Target, a phage head-tail adapter protein from an unclassified Sphingobium: MSFEPDELDAIHAEFAEPITYTGAGLTAEPITAIPSETDAGAFLGPGKTAKRMTFEIRIVDLPGRPRKGDRIVHETGNWTVIEPDRHRSIDAWILTVEESAP

Starting design, an 88-residue minibinder: SINYKAYTEKEAEKALFELIEEAEILEAEFNKAKAKGDKKKIAKIIEKLNPIFKNLMDLMKAHKNAKKIDKKEAKDSMYMIVPVKQAA

Folding the sequences together gives this model.
């Protein structure tokens, strides 16, 4: 127990960036999340590969469950949650997002 | 302890690659040892993973702004190590 939470907290502290989150009981609340951008592969066909963006947020930082439609503001832009996934092994939500209007 | 602050960006990139490779090898050995129920080997693998995790963290802290350092791969390796240690 003791070293597992310390390791996860150390990872979050090193990689997480400021965001504002709306949803799960929060309204434009400043929290931290780890942004990750991955290639979505041939999802849109050759030469039209869409970037897949996720935000990893510690479970303890959200008072409720994130849902489709929740909003994230980050330095990269405005994002809307399309798929929340709970990852218990890292005590975090991994939120797949799409770009949205302000 | 390793003084990663003295590393050039190129040396840090190489060190990161080696840490990631070593972690991946140990994960593969862990999966084999777990399938066999070899608790002594699992414990030795965990002993080797602890310093790799520390070195990854120290390297990232020392080279936080380096452009050639793949922070995503470093983070992924650390996240791989944590659940391996939990499963033991």
């Amino acid at each position: 127990m003791s070293f597992e939470p310390d390791e996860l907290d150390a990872i979050h502290a090193e990689f997480a960036e400021p965001i504002t989150y709306t949803g799960a009981g929060l309204t434009a609340e400043p929290i931290t999340a780890i942004p990750s951008e991955t290639d979505a592969g041939a999802f849109l066909g050759p030469g039209k590969t869409a970037k897949r963006m996720t935000f990893e947020i510690r479970i303890v930082d959200l008072p409720g469950r994130p849902r489709k439609g929740d909003r994230i503001v980050h330095e990269t832009g405005n994002w809307t949650v399309i798929e929340p996934d709970r990852h218990r092994s890292i005590d975090a939500w991994i939120l797949t997002v799409e770009e949205s209007a302000p | 302890s390793i003084n990663y602050k003295a590393y050039t960006e190129k040396e840090a990139e190489k060190a990161l690659f080696e840490l990631i490779e070593e972690a991946e090898i140990l994960e593969a050995e862990f999966n084999k040892a777990k399938a066999k129920g070899d608790k002594k080997k699992i414990a030795k693998i965990i002993e080797k993973l602890n310093p790799i995790f520390k070195n990854l963290m120290d390297l990232m802290k020392a080279h936080k702004n380096a452009k050639k350092i793949d922070k995503k791969e470093a983070k992924d390796s650390m996240y791989m190590i944590v659940p391996v240690k939990q499963a033991a």

The site joins a helical surface of the target, with hydrophobic Leu8, Ile11 and Phe15 among acidic Glu4, Glu7 and Glu14, to strands bearing Ile34, Thr38, Glu56 and Asp91 and a loop running from Arg88 to Ile90. The binder meets it with Phe53, Met57 and Met60 of its second helix and a face of its third that includes Lys75, Met78, Tyr79, Val82 and Lys85. All structures here are computed, and every effect on binding is a prediction, not a measurement.

The first round changes Phe53 to Leu, Lys71 to Phe and Lys85 to Glu. Against the incumbent, the starting design, predicted binding is far worse. No reliable placement emerges for the variant. Phe53 had rested on the target's Glu7 and Ile11, Lys71 on Phe15, and Lys85 had paired with Glu7. Reversing that charge plausibly causes repulsion, though no substitution is tested alone.

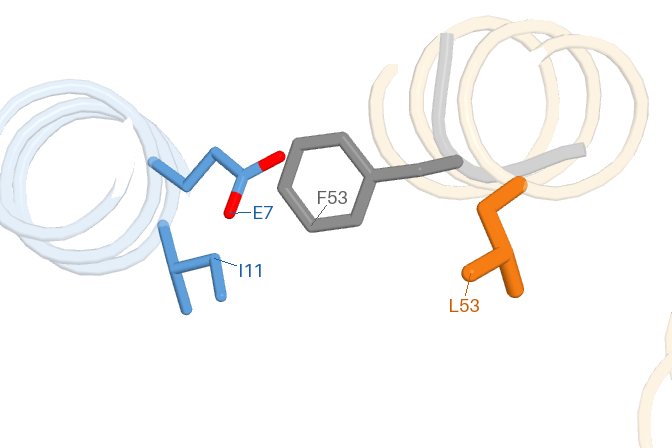
Phe53 to Leu, overlaid on the incumbent's pose near target Glu7 and Ile11, with the old side chain gray, the new one orange and target residues blue. Only one of the repeated predictions is pictured each time, with dashes for its possible hydrogen bonds; the text follows the consensus of the predictions, so the two can differ.

Round two takes Lys85 to Arg and Gln86 to Arg. Of the incumbent and this variant, the better predicted binder is the variant, which takes over. Position 85 keeps its salt bridge to the target's Glu7 but leaves Phe3. Gln86 had only grazed target Ser89, whereas Arg86 lies against Leu8 and pairs with Asp91. Added positive charge may suit this acidic edge, but the substitutions share the credit.

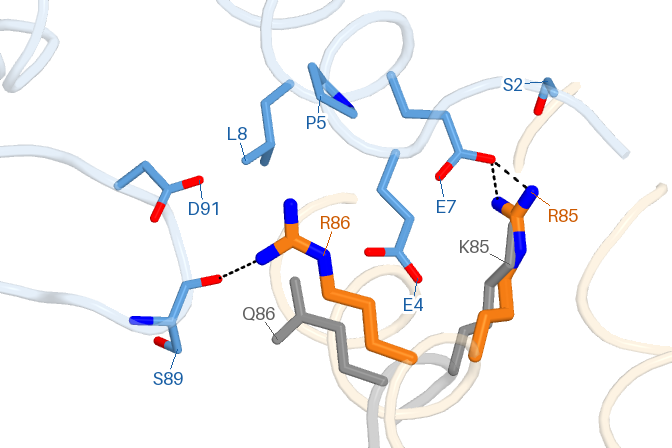
Gln86 to Arg and Lys85 to Arg, with target Glu7, Leu8, Ser89 and Asp91.

If we introduce Lys64 to Glu and Lys75 to Arg, the prediction is much looser binding. The variant has no dependable docking position. Glu64 would bring an acid near the target's Glu14, while Arg75 must fit a broader tip where lysine lay across Phe15 and Ile34 and reached Glu56. Either could be responsible.

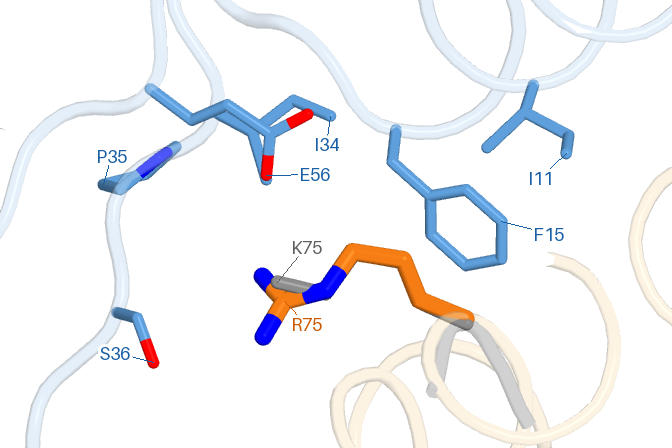
Lys75 to Arg, with target Phe15, Ile34 and Glu56.

Round four combines Ile69 to Tyr, Tyr79 to Phe and Pro83 to Ile. Predicted binding is far better, and all three substitutions enter the incumbent. Phe79 gives up a hydrogen bond to the target's Glu56 but adds Ile34 to its packing on Leu8, Ile11, Glu56 and Ile90. Ile83 reaches target Ile90, where proline made no lasting contact, and may also regularize the helix. Position 69 stays off the target. Meanwhile, the binder's Lys64 gains a salt bridge to Glu14 and its Lys75 loses the one to Glu56. Fuller hydrophobic coverage is a likely explanation, with individual shares unknown.

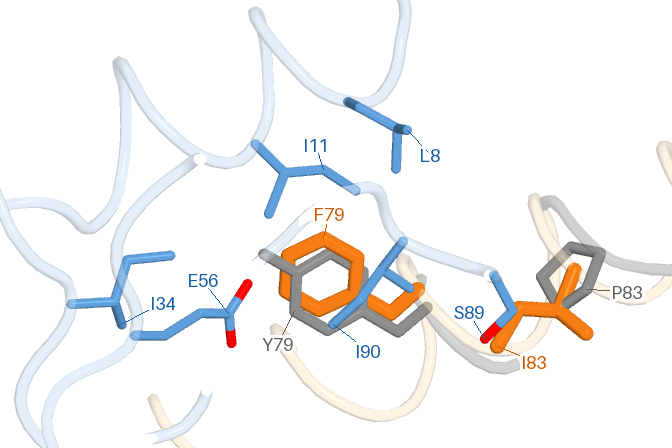
Tyr79 to Phe and Pro83 to Ile, with target Leu8, Ile11, Ile34 and Ile90.

Round five changes only Arg86 to Pro. Of the two designs, the incumbent is by far the better predicted binder. The variant cannot be placed with confidence. Arginine had touched the target's Leu8, hydrogen-bonded to the Ser89 backbone and paired with Asp91. Proline offers neither polar interaction and, lacking an amide hydrogen, may distort the end of the helix.

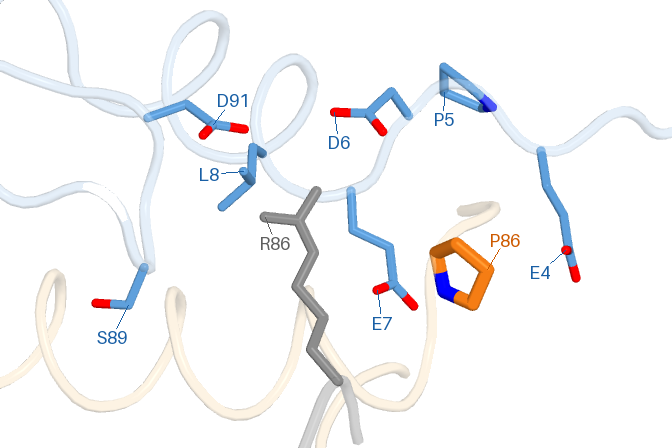
Arg86 to Pro, overlaid on the incumbent's pose near target Leu8, Ser89 and Asp91.

With Met78 to Glu, Arg85 to Lys and Arg86 to Lys, we expect much looser binding. No convincing complex forms in the model. Both lysines preserve charge, but Glu78 puts a carboxylate where methionine covered the target's Ile11 and Phe15. The cost of burying that charge makes it the leading suspect.

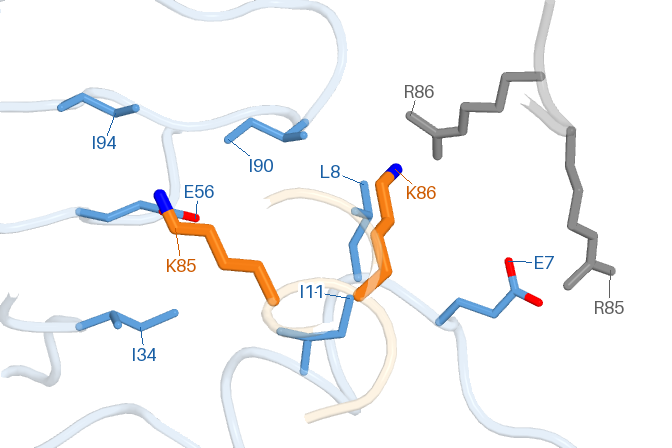
Arg86 to Lys and Arg85 to Lys, overlaid on the incumbent's pose near target Glu7, Leu8 and Ile90.

Round seven returns Arg86 to Gln. Predicted binding is about equivalent, and the incumbent stays. Glutamine keeps the hydrogen bond to the target's Ser89 backbone while dropping the Leu8 contact and the Asp91 salt bridge. That bridge therefore seems dispensable in this background, and the backbone bond may matter more.

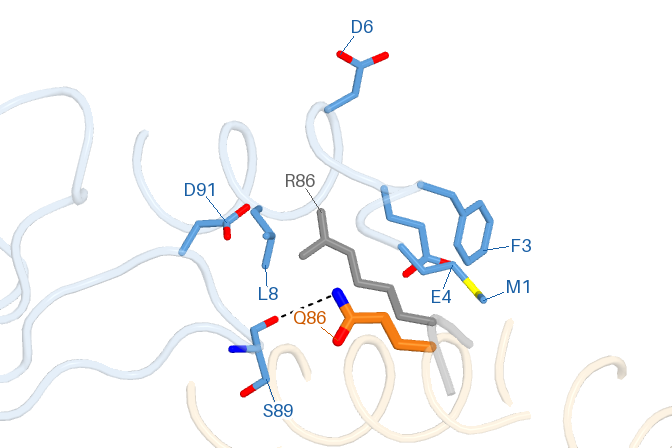
Arg86 to Gln, with target Leu8, Ser89 and Asp91.

Round eight tests Arg85 to Lys alone. Between variant and incumbent, the prediction favors the variant, so Lys85 is carried forward. Both side chains form a salt bridge with the target's Glu7, leaving the gain unexplained by contacts. It does suggest that this substitution was not the trouble in round six.

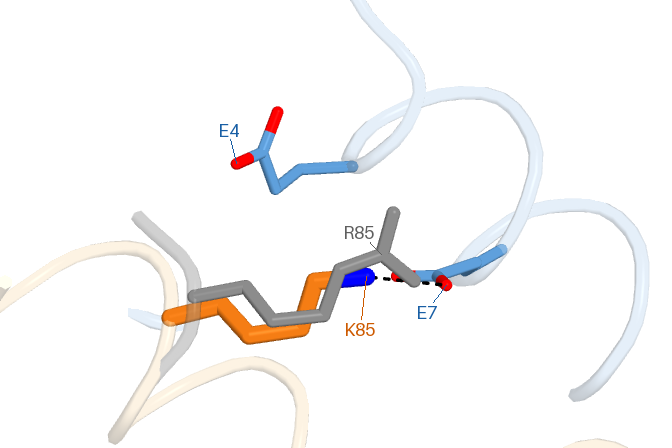
Arg85 to Lys, with target Glu4 and Glu7.

If we make Lys64 to Ile and Lys72 to Arg, predicted binding holds roughly steady, and the incumbent remains. Ile64 forfeits the salt bridge to the target's Glu14, while Arg72 keeps the contact with Thr38 and adds a hydrogen bond to the Glu37 backbone. The effects may cancel, or both may be small.

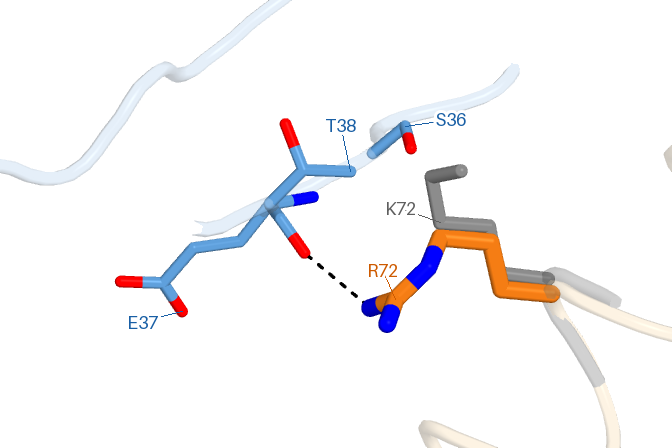
Lys72 to Arg, with target Ser36, Glu37 and Thr38.

Round ten brings Lys75 to Trp, Phe79 to His and Arg86 to Lys. The variant is computed to be far worse than the incumbent. Trp75 adds the target's Ser36 to its contacts, and Lys86 retains the links to Ser89 and Asp91 while losing Glu4 and Arg88. His79 hydrogen-bonds to Glu56 but lets go of Leu8 and Ile34. A smaller, polar ring probably serves this hydrophobic center poorly, though tryptophan's bulk could contribute.

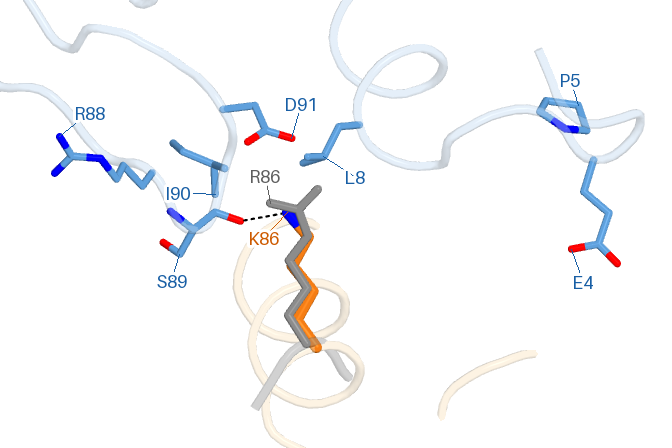
Arg86 to Lys, with target Glu4, Arg88, Ser89 and Asp91.

Round eleven pairs Lys72 to Tyr with Lys75 to Tyr. Of the two designs, the incumbent is predicted to bind far better. The model finds no trustworthy arrangement for the variant. The lysines had lain against the target's Thr38, Phe15 and Ile34; rigid rings may fit less readily, and they remove positive charge facing an acidic protein.

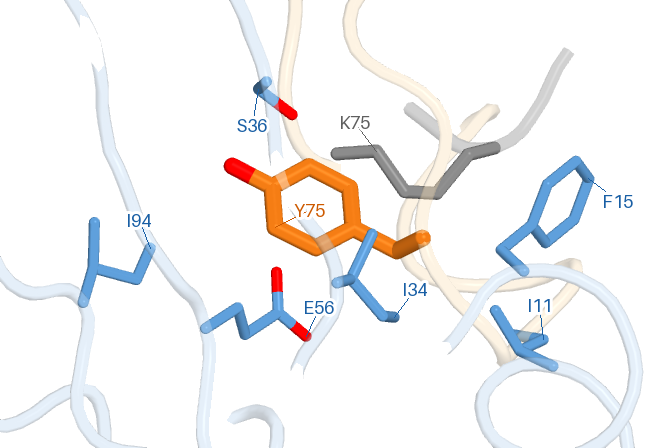
Lys75 to Tyr, overlaid on the incumbent's pose near target Phe15, Ile34 and Ser36.

Introducing Met60 to Glu with Lys75 to Tyr gives looser predicted binding. Here Tyr75 is accommodated, keeping the target's Phe15 and Ile34 and hydrogen-bonding to Ser36 and the Pro35 backbone. Glu60 still touches Phe15, as methionine did, but sits close to the like-charged Glu14. That repulsion may outweigh the new bonds, although tyrosine itself is not cleared.

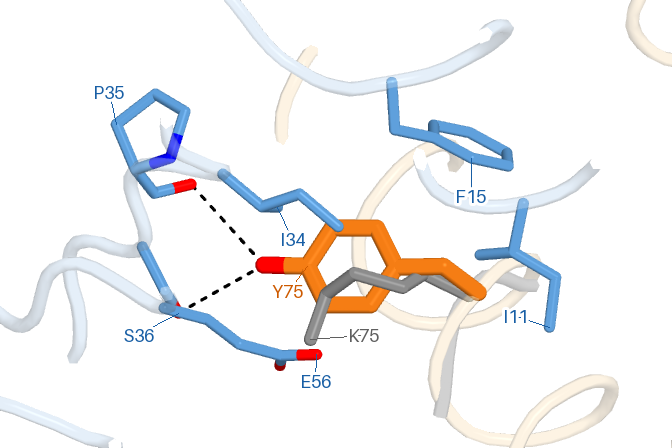
Lys75 to Tyr, with target Phe15, Ile34, Pro35 and Ser36.

Round thirteen changes Ile83 to Leu. Relative to the incumbent, predicted binding is worse. Both isomers contact the target's Ser89 and Ile90, so the partners alone do not explain the loss. Isoleucine's branching near the backbone may fit this loop more snugly.

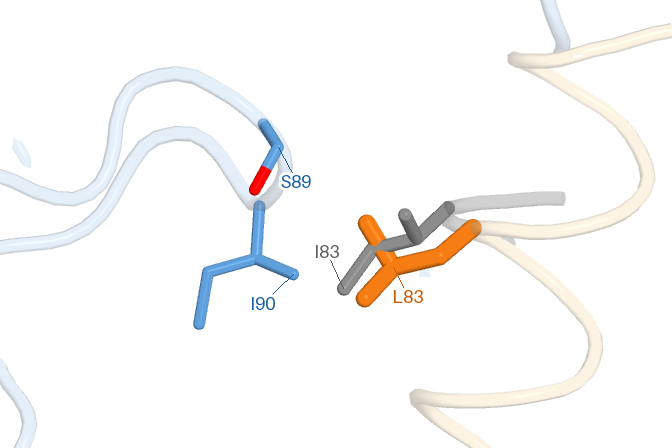
Ile83 to Leu, with target Ser89 and Ile90.

Round fourteen tries Glu9 to Lys and Arg86 to Lys. Neither variant nor incumbent is clearly the better predicted binder, so the incumbent stands. The binder's position 9, in its first helix, makes no lasting contact either way. Lys86 loses the target's Glu4 and Arg88 but holds the Ser89 backbone and Asp91. This tolerance points toward the other substitutions as the causes in rounds six and ten.

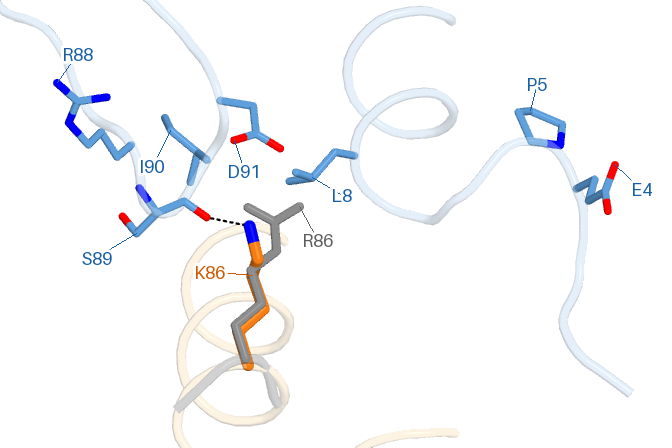
Arg86 to Lys, with target Glu4, Arg88, Ser89 and Asp91.

If we introduce Met60 to Tyr, Lys72 to Tyr and Phe79 to Ile, the model forecasts much looser binding. The variant's position on the target is unresolved. Isoleucine may be too short to span the target's Leu8, Ile11, Ile34 and Ile90 as Phe79 does, and the tyrosines could crowd Phe15 and Thr38. Tyr72 also featured in round eleven, but has not been isolated.

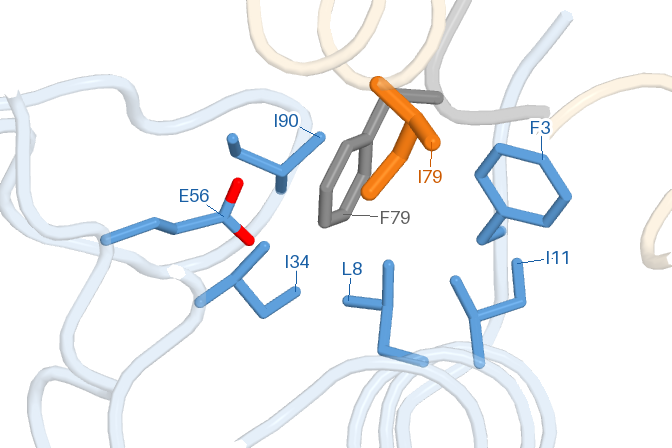
Phe79 to Ile, with target Leu8, Ile11, Ile34 and Ile90.

Round sixteen combines Lys71 to Pro, Ile83 to Leu and Arg86 to Met. Predicted binding is far worse than the incumbent's. Pro71 presses on the target's Phe15, which lysine only brushed, but may strain the helix. Leu83, already unfavorable alone, keeps the same partners. Met86 trades the polar links to Arg88, Ser89 and Asp91 for contact with Phe3. The binder's Lys64 also loses its salt bridge to Glu14, which Met60 now touches. Several penalties probably accumulate.

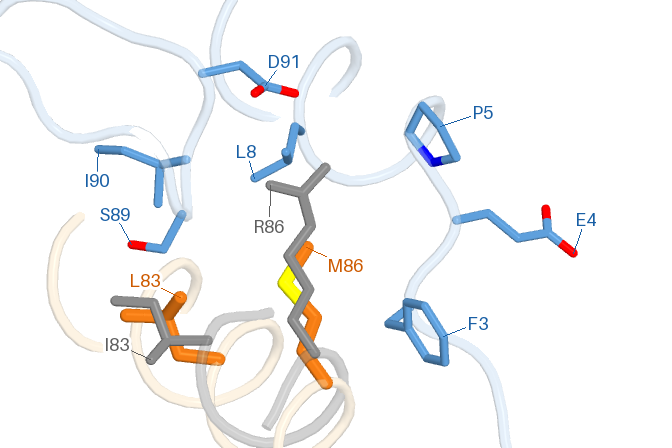
Arg86 to Met and Ile83 to Leu, with target Phe3, Ser89, Ile90 and Asp91.

Round seventeen makes Met57 to Thr, Lys64 to His and Arg86 to His. Of incumbent and variant, the incumbent is much the better predicted binder. The shorter Thr57 no longer reaches the target's Ala10, Ile11 or Glu14, and His64 loses the Glu14 salt bridge. His86 leaves the loop for Phe3. Weakened contact across all these places plausibly explains the drop.

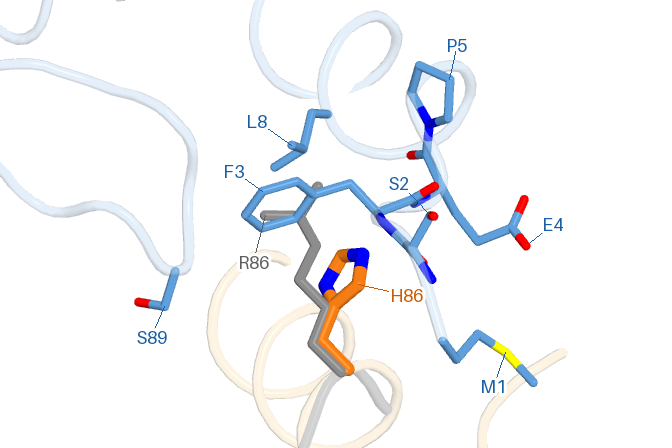
Arg86 to His, with target Phe3, Glu4 and Ser89.

The best design is the incumbent from round eight, predicted to bind far better than the start, with a confidently modeled interface. It carries Ile69 to Tyr, Tyr79 to Phe, Pro83 to Ile and Gln86 to Arg, with position 85 back at lysine.

Final sequence: SINYKAYTEKEAEKALFELIEEAEILEAEFNKAKAKGDKKKIAKIIEKLNPIFKNLMDLMKAHKNAKKYDKKEAKDSMFMIVIVKRAA

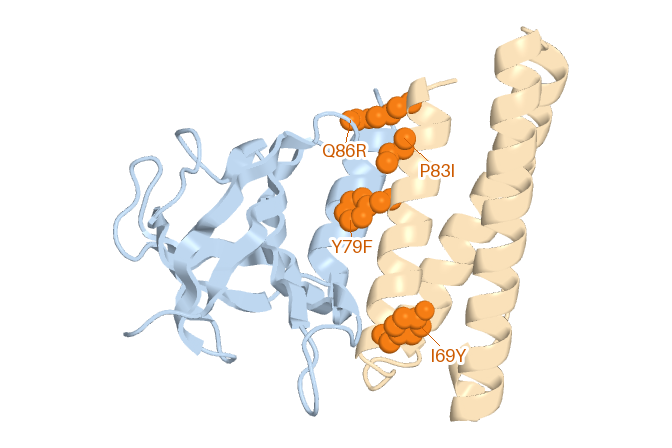
The whole final complex, with the target pale blue, the binder pale orange and side chains that differ from the start as orange spheres.

For this target, the predictions favor a hydrophobic center with basic residues around it. The binder's Phe79 spans the target's Leu8, Ile11, Ile34 and Ile90, supported by Phe53, Met57, Met60, Met78 and Val82 along the target helix. At the target's loop, isoleucine is preferred to leucine at binder position 83, and position 86 does best with a flexible hydrogen-bond donor that reaches the Ser89 backbone: arginine, glutamine or, apparently, lysine. Lysine is favored over arginine at 85, opposite the target's Glu7, and no variant replacing Lys75 matches the incumbent. The binder's Lys64, paired with Glu14, seems more negotiable.

The predictions disfavor proline at binder position 86. On weaker evidence, from combined substitutions, they also argue against acids at 60, 64, 78 and 85, smaller or polar residues at 57 and 79, methionine or histidine at 86, proline at 71 and aromatic rings at 72 and 75.